A histidine, projecting from a helix beside an exposed β-strand, marked the site on bacterial acylphosphatase addressed by an 83-residue minibinder. All structures and effects described here were computed from predicted interfaces, and none was measured.

Target sequence: MTFLTRHLSIHGRVQGVGFRWALSAEAKALGLRGWVRNRNDGSVEALVLGPPEAVEALTAWAHHGPSTAIVARVVSRDEPTSEDHESLTGFRQVPTF

Starting binder sequence: MSVEEEIREYLSKYGITPEIKESKKGKILSLTIKFFNKKKGRWETVTFPFRSGRPFSEKEKDEWIEEKQKEALELIKKIMEEN

The two are predicted to dock like this:
Amino acid sequence: MTFLTRHLSIHGRVQGVGFRWALSAEAKALGLRGWVRNRNDGSVEALVLGPPEAVEALTAWAHHGPSTAIVARVVSRDEPTSEDHESLTGFRQVPTF
Amino acid sequence: MSVEEEIREYLSKYGITPEIKESKKGKILSLTIKFFNKKKGRWETVTFPFRSGRPFSEKEKDEWIEEKQKEALELIKKIMEEN
């Protein structure tokens, strides 16, 4: 079973609306590893790692987010899983970057 | 030819494959564009989701799709130039 590592850049009315908390809860429910953070440009950035089905489910969720959010677009890419990614445990919110 | 066909032909020159998804109840639309980022050497995906409080008419759906395809092309051109 191979894992998929995906980077998400989520744009819209997505900061200050509970997006990071909701995404973290969804990722944990799906058994995904990784992190989520705010960016200075107003977007939410996430790195998610896990089974392809779970990564796809999280991505589909991120297209809409919590009811308080308005997602205008999601830019994503798949990345090779690295030693740094493999060392990730759980799913956590990280500082704004 | 249709607007969708014209845009698909333009995008195929650059290896861009648009995908349109609609929910069973007709309240959610998304346009997904996959393109190759030559500067990074990898494929990237841009999705434009839309959620309505009511089902779309076919005319509303077509108009939204055309608008978002134009927006997606402009965004991809910007990403390709900045990278």

That histidine, His63, and its neighbour His64 flanked the target strand running from Val71 to Glu79. The binder's third strand lay alongside, with Thr45 and Thr47 forming backbone hydrogen bonds to target Ser76 and Val74. Binder Thr47 and Pro49 met His63, Pro49 also reached target Val71, and binder Arg51 rested on His64. Binder Val46 and Phe48 lay against target Arg73, while binder Arg42 sat close to the like charge of target Arg77.

## Variant 1

The substitutions I28L, V46P and F48Y together ranked far worse than the start, which remained the running best. Binder Val46 had touched target Arg73 and Val75, Phe48 had met Arg73, and Ile28, on the second strand, had grazed target His64. The variant could not be placed reliably. Proline lacks an amide hydrogen and may have distorted the pairing strand, although its effect was not isolated.

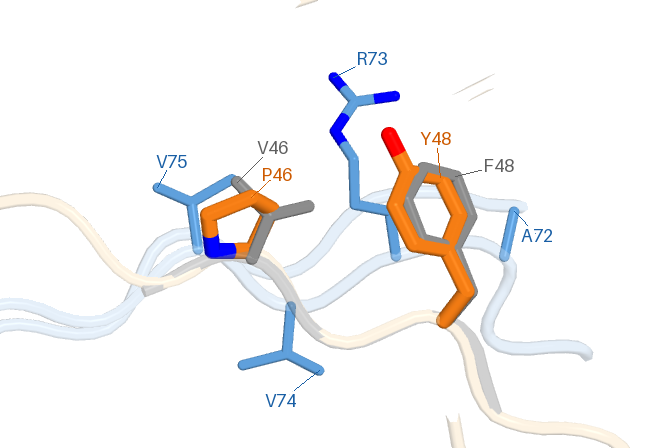
V46P and F48Y near target Arg73 and Val75, with old side chains gray, new ones orange and target residues blue. Only one of the repeated predictions is pictured each time, with dashes for its possible hydrogen bonds; the discussion ignores those that don't recur across predictions.

## Variant 2

T45V with L75M left the ranking about the same and was not kept. Binder Val45 preserved the backbone bond to target Ser76, suggesting that the threonine hydroxyl was dispensable. On the binder's second helix, Met75 gave up only a marginal contact with target Arg73.

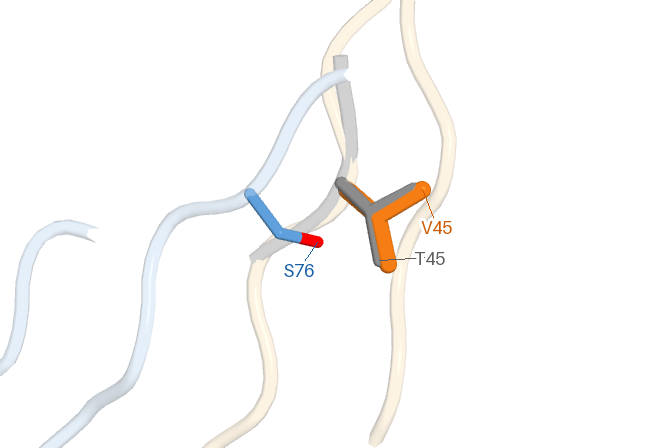
T45V beside target Ser76.

## Variant 3

E44F and T47Y had a positive predicted effect and gave a new running best. Binder Phe44 lay against target Arg77, which the glutamate had only brushed. Tyr47 kept the contact with target His63 and the backbone bond to Val74, and added packing against that valine. Binder Arg42 moved from target Arg77 toward Pro80, while Val46 lost target Arg73. Broad rings plausibly covered the arginine and histidine better, but neither substitution could be credited alone.

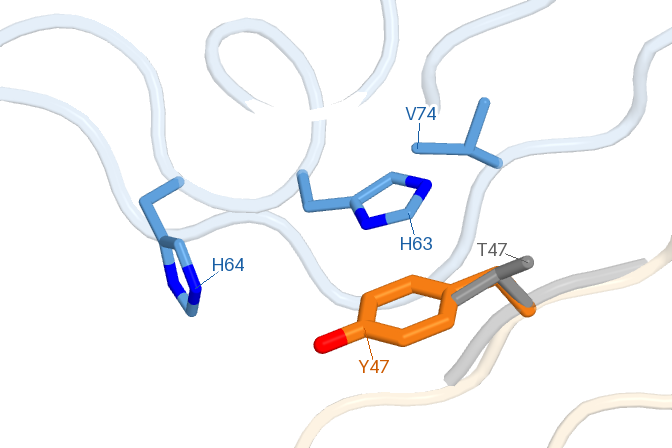
T47Y beside target His63, His64 and Val74.

## Variant 4

With Y47H and P49W, the design ranked far worse than the running best. Binder Tyr47 had covered target His63 and Val74, and Pro49 had fitted against target Val71 and Ala72. No dependable complex emerged, perhaps because tryptophan was too bulky for the proline's place.

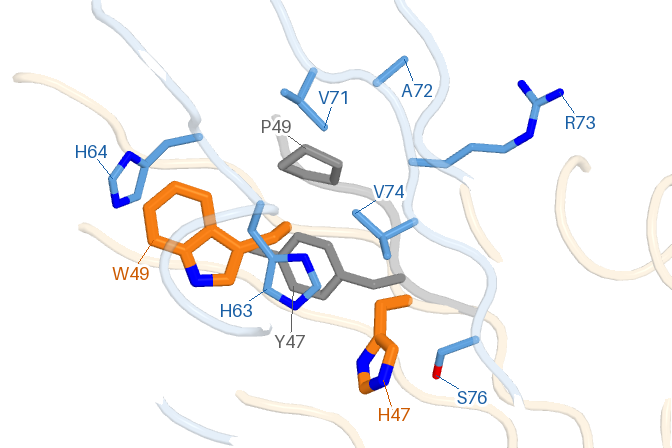
Y47H and P49W near target His63, Val71, Ala72 and Val74.

## Variant 5

The predicted effect of F48K, P49L and R51L was strongly negative. The replaced residues had engaged target Arg73, Val71, Ala72 and His64, the last through a hydrogen bond from binder Arg51. The new arrangement was uncertain, but lysine might have repelled Arg73, and a leucine side chain could not supply that bond.

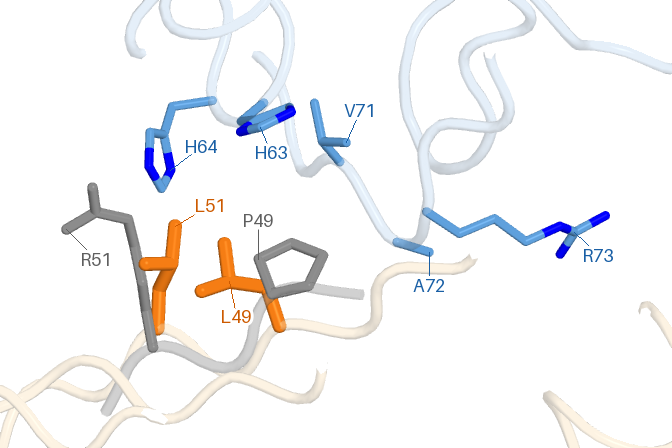
P49L and R51L, superimposed on the earlier design's pose, near target His64, Val71 and Ala72.

## Variant 6

W43Y, Y47S and P49Y ranked far worse in combination. Binder positions 43 and 47 retained their backbone bonds to target Asp78 and Val74. Ser47 hydrogen-bonded to target His63 but lost the tyrosine's packing, and Tyr49 met His63 instead of target Val71 and Ala72. Packing on target Val75 and His64 also disappeared, and binder Arg42 returned to target Arg77. The new polar contact apparently could not offset these changes.

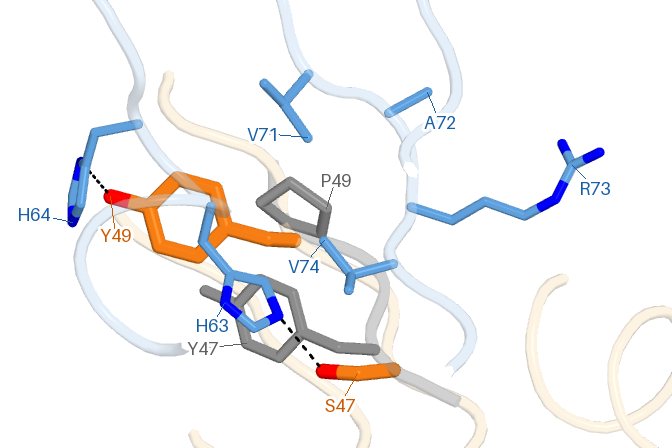
Y47S and P49Y near target His63, Val71, Ala72 and Val74.

## Variant 7

Y47L, P49M and R51S produced a large negative predicted effect. They removed the binder side chains that had met target His63, His64, Val71, Ala72 and Val74, and no trustworthy placement remained. Leucine and methionine are both hydrophobic, so shape may have mattered here as well as nonpolar surface.

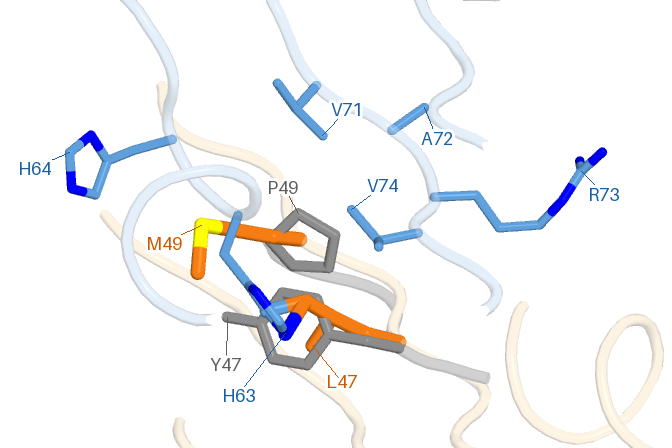
Y47L and P49M near target His63, Val71 and Val74.

## Variant 8

The pair R42E and F48R ranked far worse. Binder Arg42 had formed a salt bridge with target Glu79 and touched Pro80, while Phe48 had rested on target Arg73. Each substitution could have brought like charges together, although the modelled complex was too uncertain to show this.

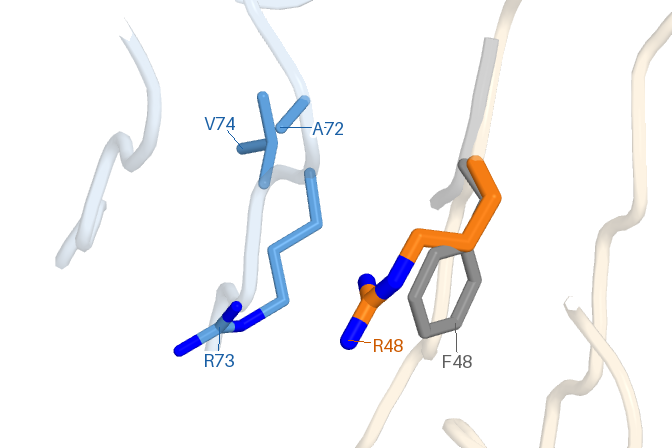
F48R, superimposed on the earlier design's pose, near target Ala72, Arg73 and Val74.

## Variant 9

For T45S and Y47K, the predicted effect was negative. Both backbone bonds, to target Ser76 and Val74, survived. Binder Lys47 still reached target His63 but no longer packed against Val74, and Arg51 lost its packing on target His64. A flexible lysine was probably a poor replacement for a ring, and serine favors strands less than threonine does.

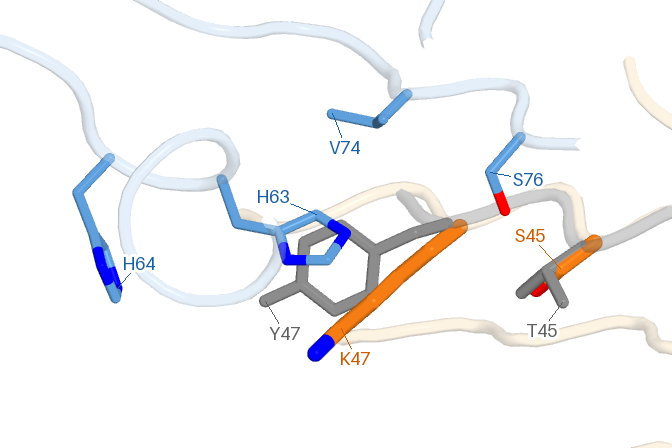
Y47K and T45S beside target His63, Val74 and Ser76.

## Variant 10

A variant carrying F44E, G53L and E81L ranked worse. Binder positions 53, in a loop, and 81, in the second helix, had no lasting target contact before or after. Glu44 still touched target Arg77, but binder Arg42 shifted from target Pro80 back toward that arginine. An opposite charge seemed to offer no advantage over a ring, though the two leucines may also have contributed.

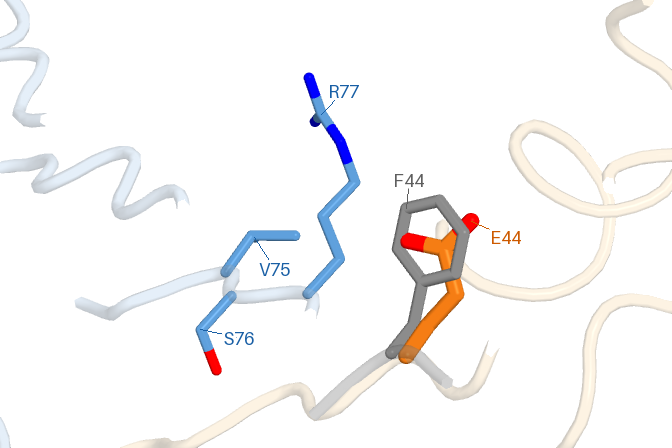
F44E beside target Val75, Ser76 and Arg77.

## Variant 11

W43N, F44E and R51S had a negative predicted effect. Binder Asn43 lost the backbone bond to target Asp78, Glu44 no longer lay against target Arg77, and Ser51 scarcely reached target His64. Binder Arg42 again approached Arg77. The interface appeared to loosen at both ends of the strand.

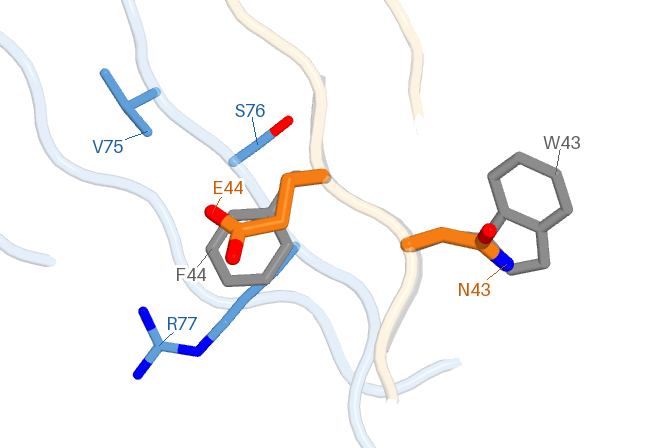
W43N and F44E near target Val75, Ser76 and Arg77.

## Variant 12

S12A and F48Y ranked far better, and both were carried into the running best. Binder position 12, in the first helix, stayed clear of the target. Tyr48 lay against target Arg73 as phenylalanine had, while binder Val46 and Arg51 lost their packing on target Val75 and His64. These contacts did not explain the gain. A more polar ring may have suited the arginine, or alanine may have steadied the helix. Since F48Y had also appeared in variant 1, its companions there became the likelier cause of that decline.

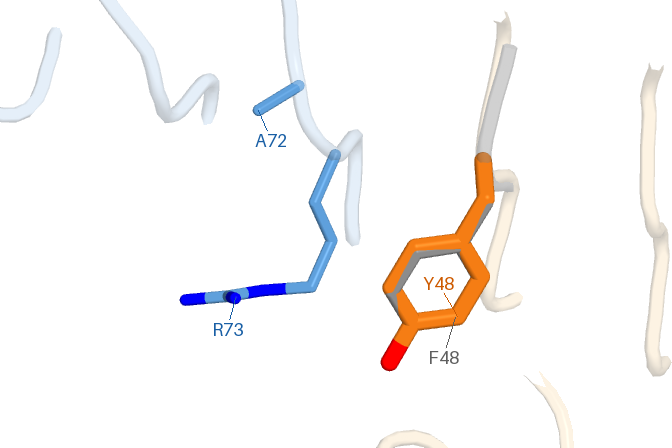
F48Y beside target Ala72 and Arg73.

## Variant 13

Against the new running best, Y47R, R51D and I79L ranked far worse. Binder Arg47 kept the tyrosine's contacts and added a hydrogen bond to target His63. As before, binder position 51 had no stable partner and position 79, in the second helix, only grazed target Val75. Elsewhere, binder Arg42 lost its salt bridge to target Glu79, and Pro49 traded target Ala72 for His63, suggesting a less favorable seating of the strand.

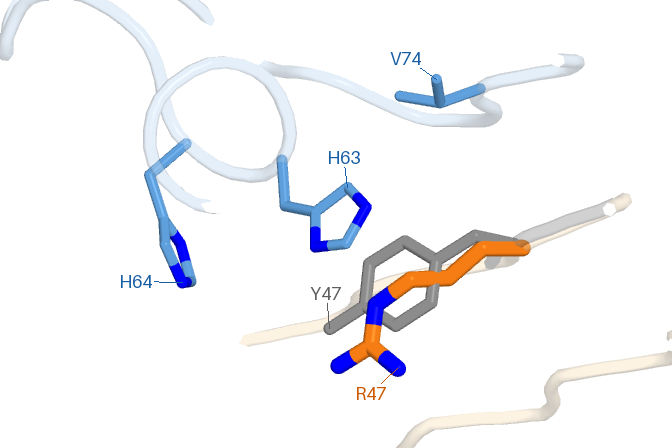
Y47R beside target His63, His64 and Val74.

## Variant 14

A strongly negative predicted effect followed T45I and R51T. Binder Ile45 maintained the backbone bond to target Ser76, Thr51 brushed target His64 where arginine had made no steady contact, and Val46 regained target Val75. Nothing in these contacts accounted for so large a decline.

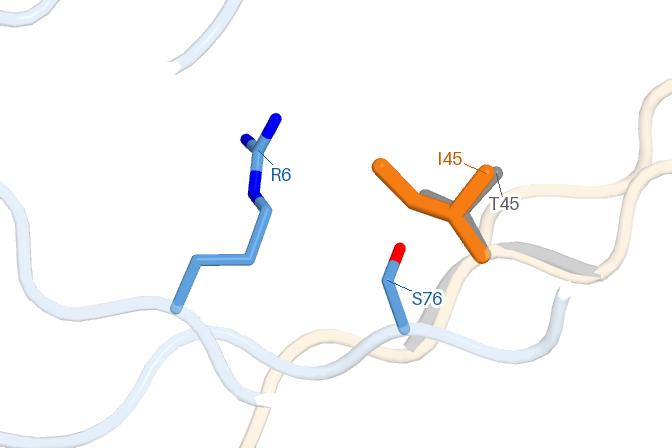
T45I near target Arg6 and Ser76.

## Variant 15

Combining W43N with P49F gave a design that ranked far worse. Binder Asn43 preserved the tryptophan's contacts with target Asp78. Phe49 gained a backbone bond to target Ala72 but packed against His64 instead of Val71 and Ala72. Binder Tyr47 gained packing on target Val74, while Arg42 lost its packing on target Glu79. Losing the proline's compact fit was a plausible cause, though not an isolated one.

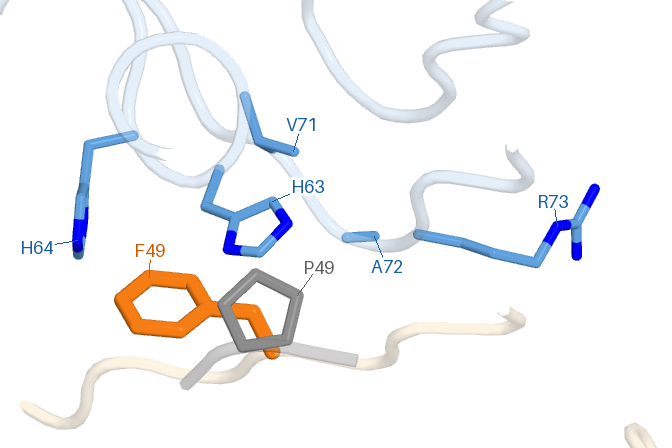
P49F near target His64, Val71 and Ala72.

## Variant 16

Y47Q and P49Y were strongly negative in their predicted effect. Without binder Tyr47 against target His63 and Pro49 against target Val71 and Ala72, the binder's position could not be established. The result echoed the earlier variants that had replaced these two residues together.

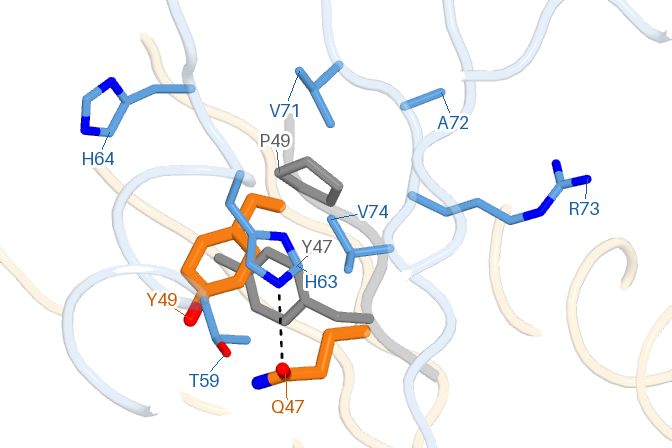
Y47Q and P49Y near target His63, Val71, Ala72 and Val74.

## Variant 17

With F44Y, V46I and F50K, the design ranked better and became the running best. Binder Tyr44 stayed on target Arg77, Ile46 stayed on target Arg73, and position 50 remained without a steady partner. Binder Arg42 lost its packing on target Glu79. Slightly larger side chains may have covered the two arginines more fully, but no new contact identified the source of the gain.

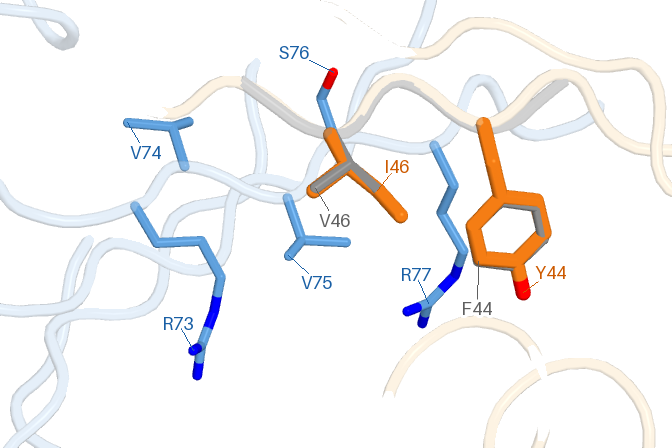
V46I and F44Y beside target Arg73, Val75 and Arg77.

## Variant 18

Y47K together with E71L ranked worse. Binder Lys47 retained the contact with target His63 and the backbone bond to Val74, and binder position 71, in the second helix, remained away from the target. The contacts left the decline unexplained, although it agreed with variant 9 in suggesting a preference for a ring beside the histidine.

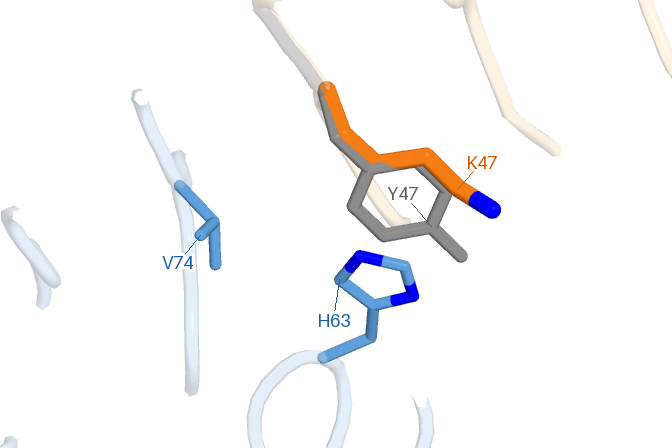
Y47K beside target His63 and Val74.

## What the predictions favored

The best design overall was variant 17, which ranked far better than the start and had a confidently predicted interface. Relative to the start, it carried S12A, E44Y, V46I, T47Y, F48Y and F50K.

Final binder sequence: MSVEEEIREYLAKYGITPEIKESKKGKILSLTIKFFNKKKGRWYTIYYPKRSGRPFSEKEKDEWIEEKQKEALELIKKIMEEN

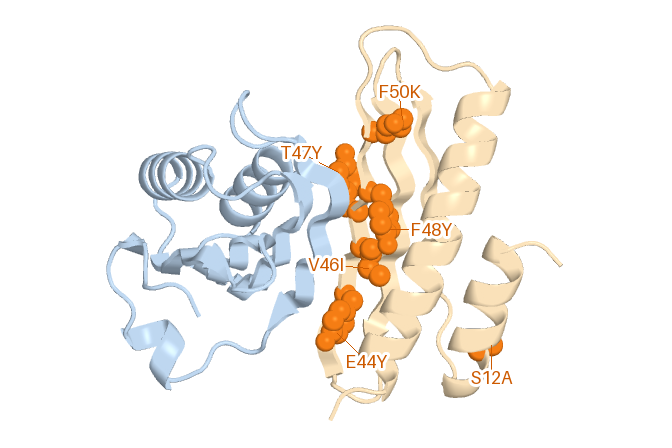
The final complex, with the target pale blue, the binder pale orange and side chains differing from the start shown as orange spheres.

The predictions favored a binder strand paired through the backbone of positions 43, 45 and 47 with target Asp78, Ser76 and Val74. On that framework they favored broad side chains: tryptophan at 43 against target Asp78, an aromatic ring at 44 against Arg77, tyrosine at 47 against His63, and a branched hydrophobic residue at 46 with tyrosine at 48 against Arg73. Compact binder Pro49 fitted target Val71 and Ala72, and binder Arg42 formed a salt bridge with target Glu79 despite lying near Arg77.

Because substitutions always came in groups, these individual preferences remained inferences. Every variant that replaced binder Tyr47, Pro49 or Trp43 ranked worse, as did every one replacing Arg51, although it held no steady contact in the final complex. The predictions also argued against proline at binder position 46, glutamate at 42 or 44, positive charge at 48, and exchanging a well-placed ring for an extra hydrogen bond.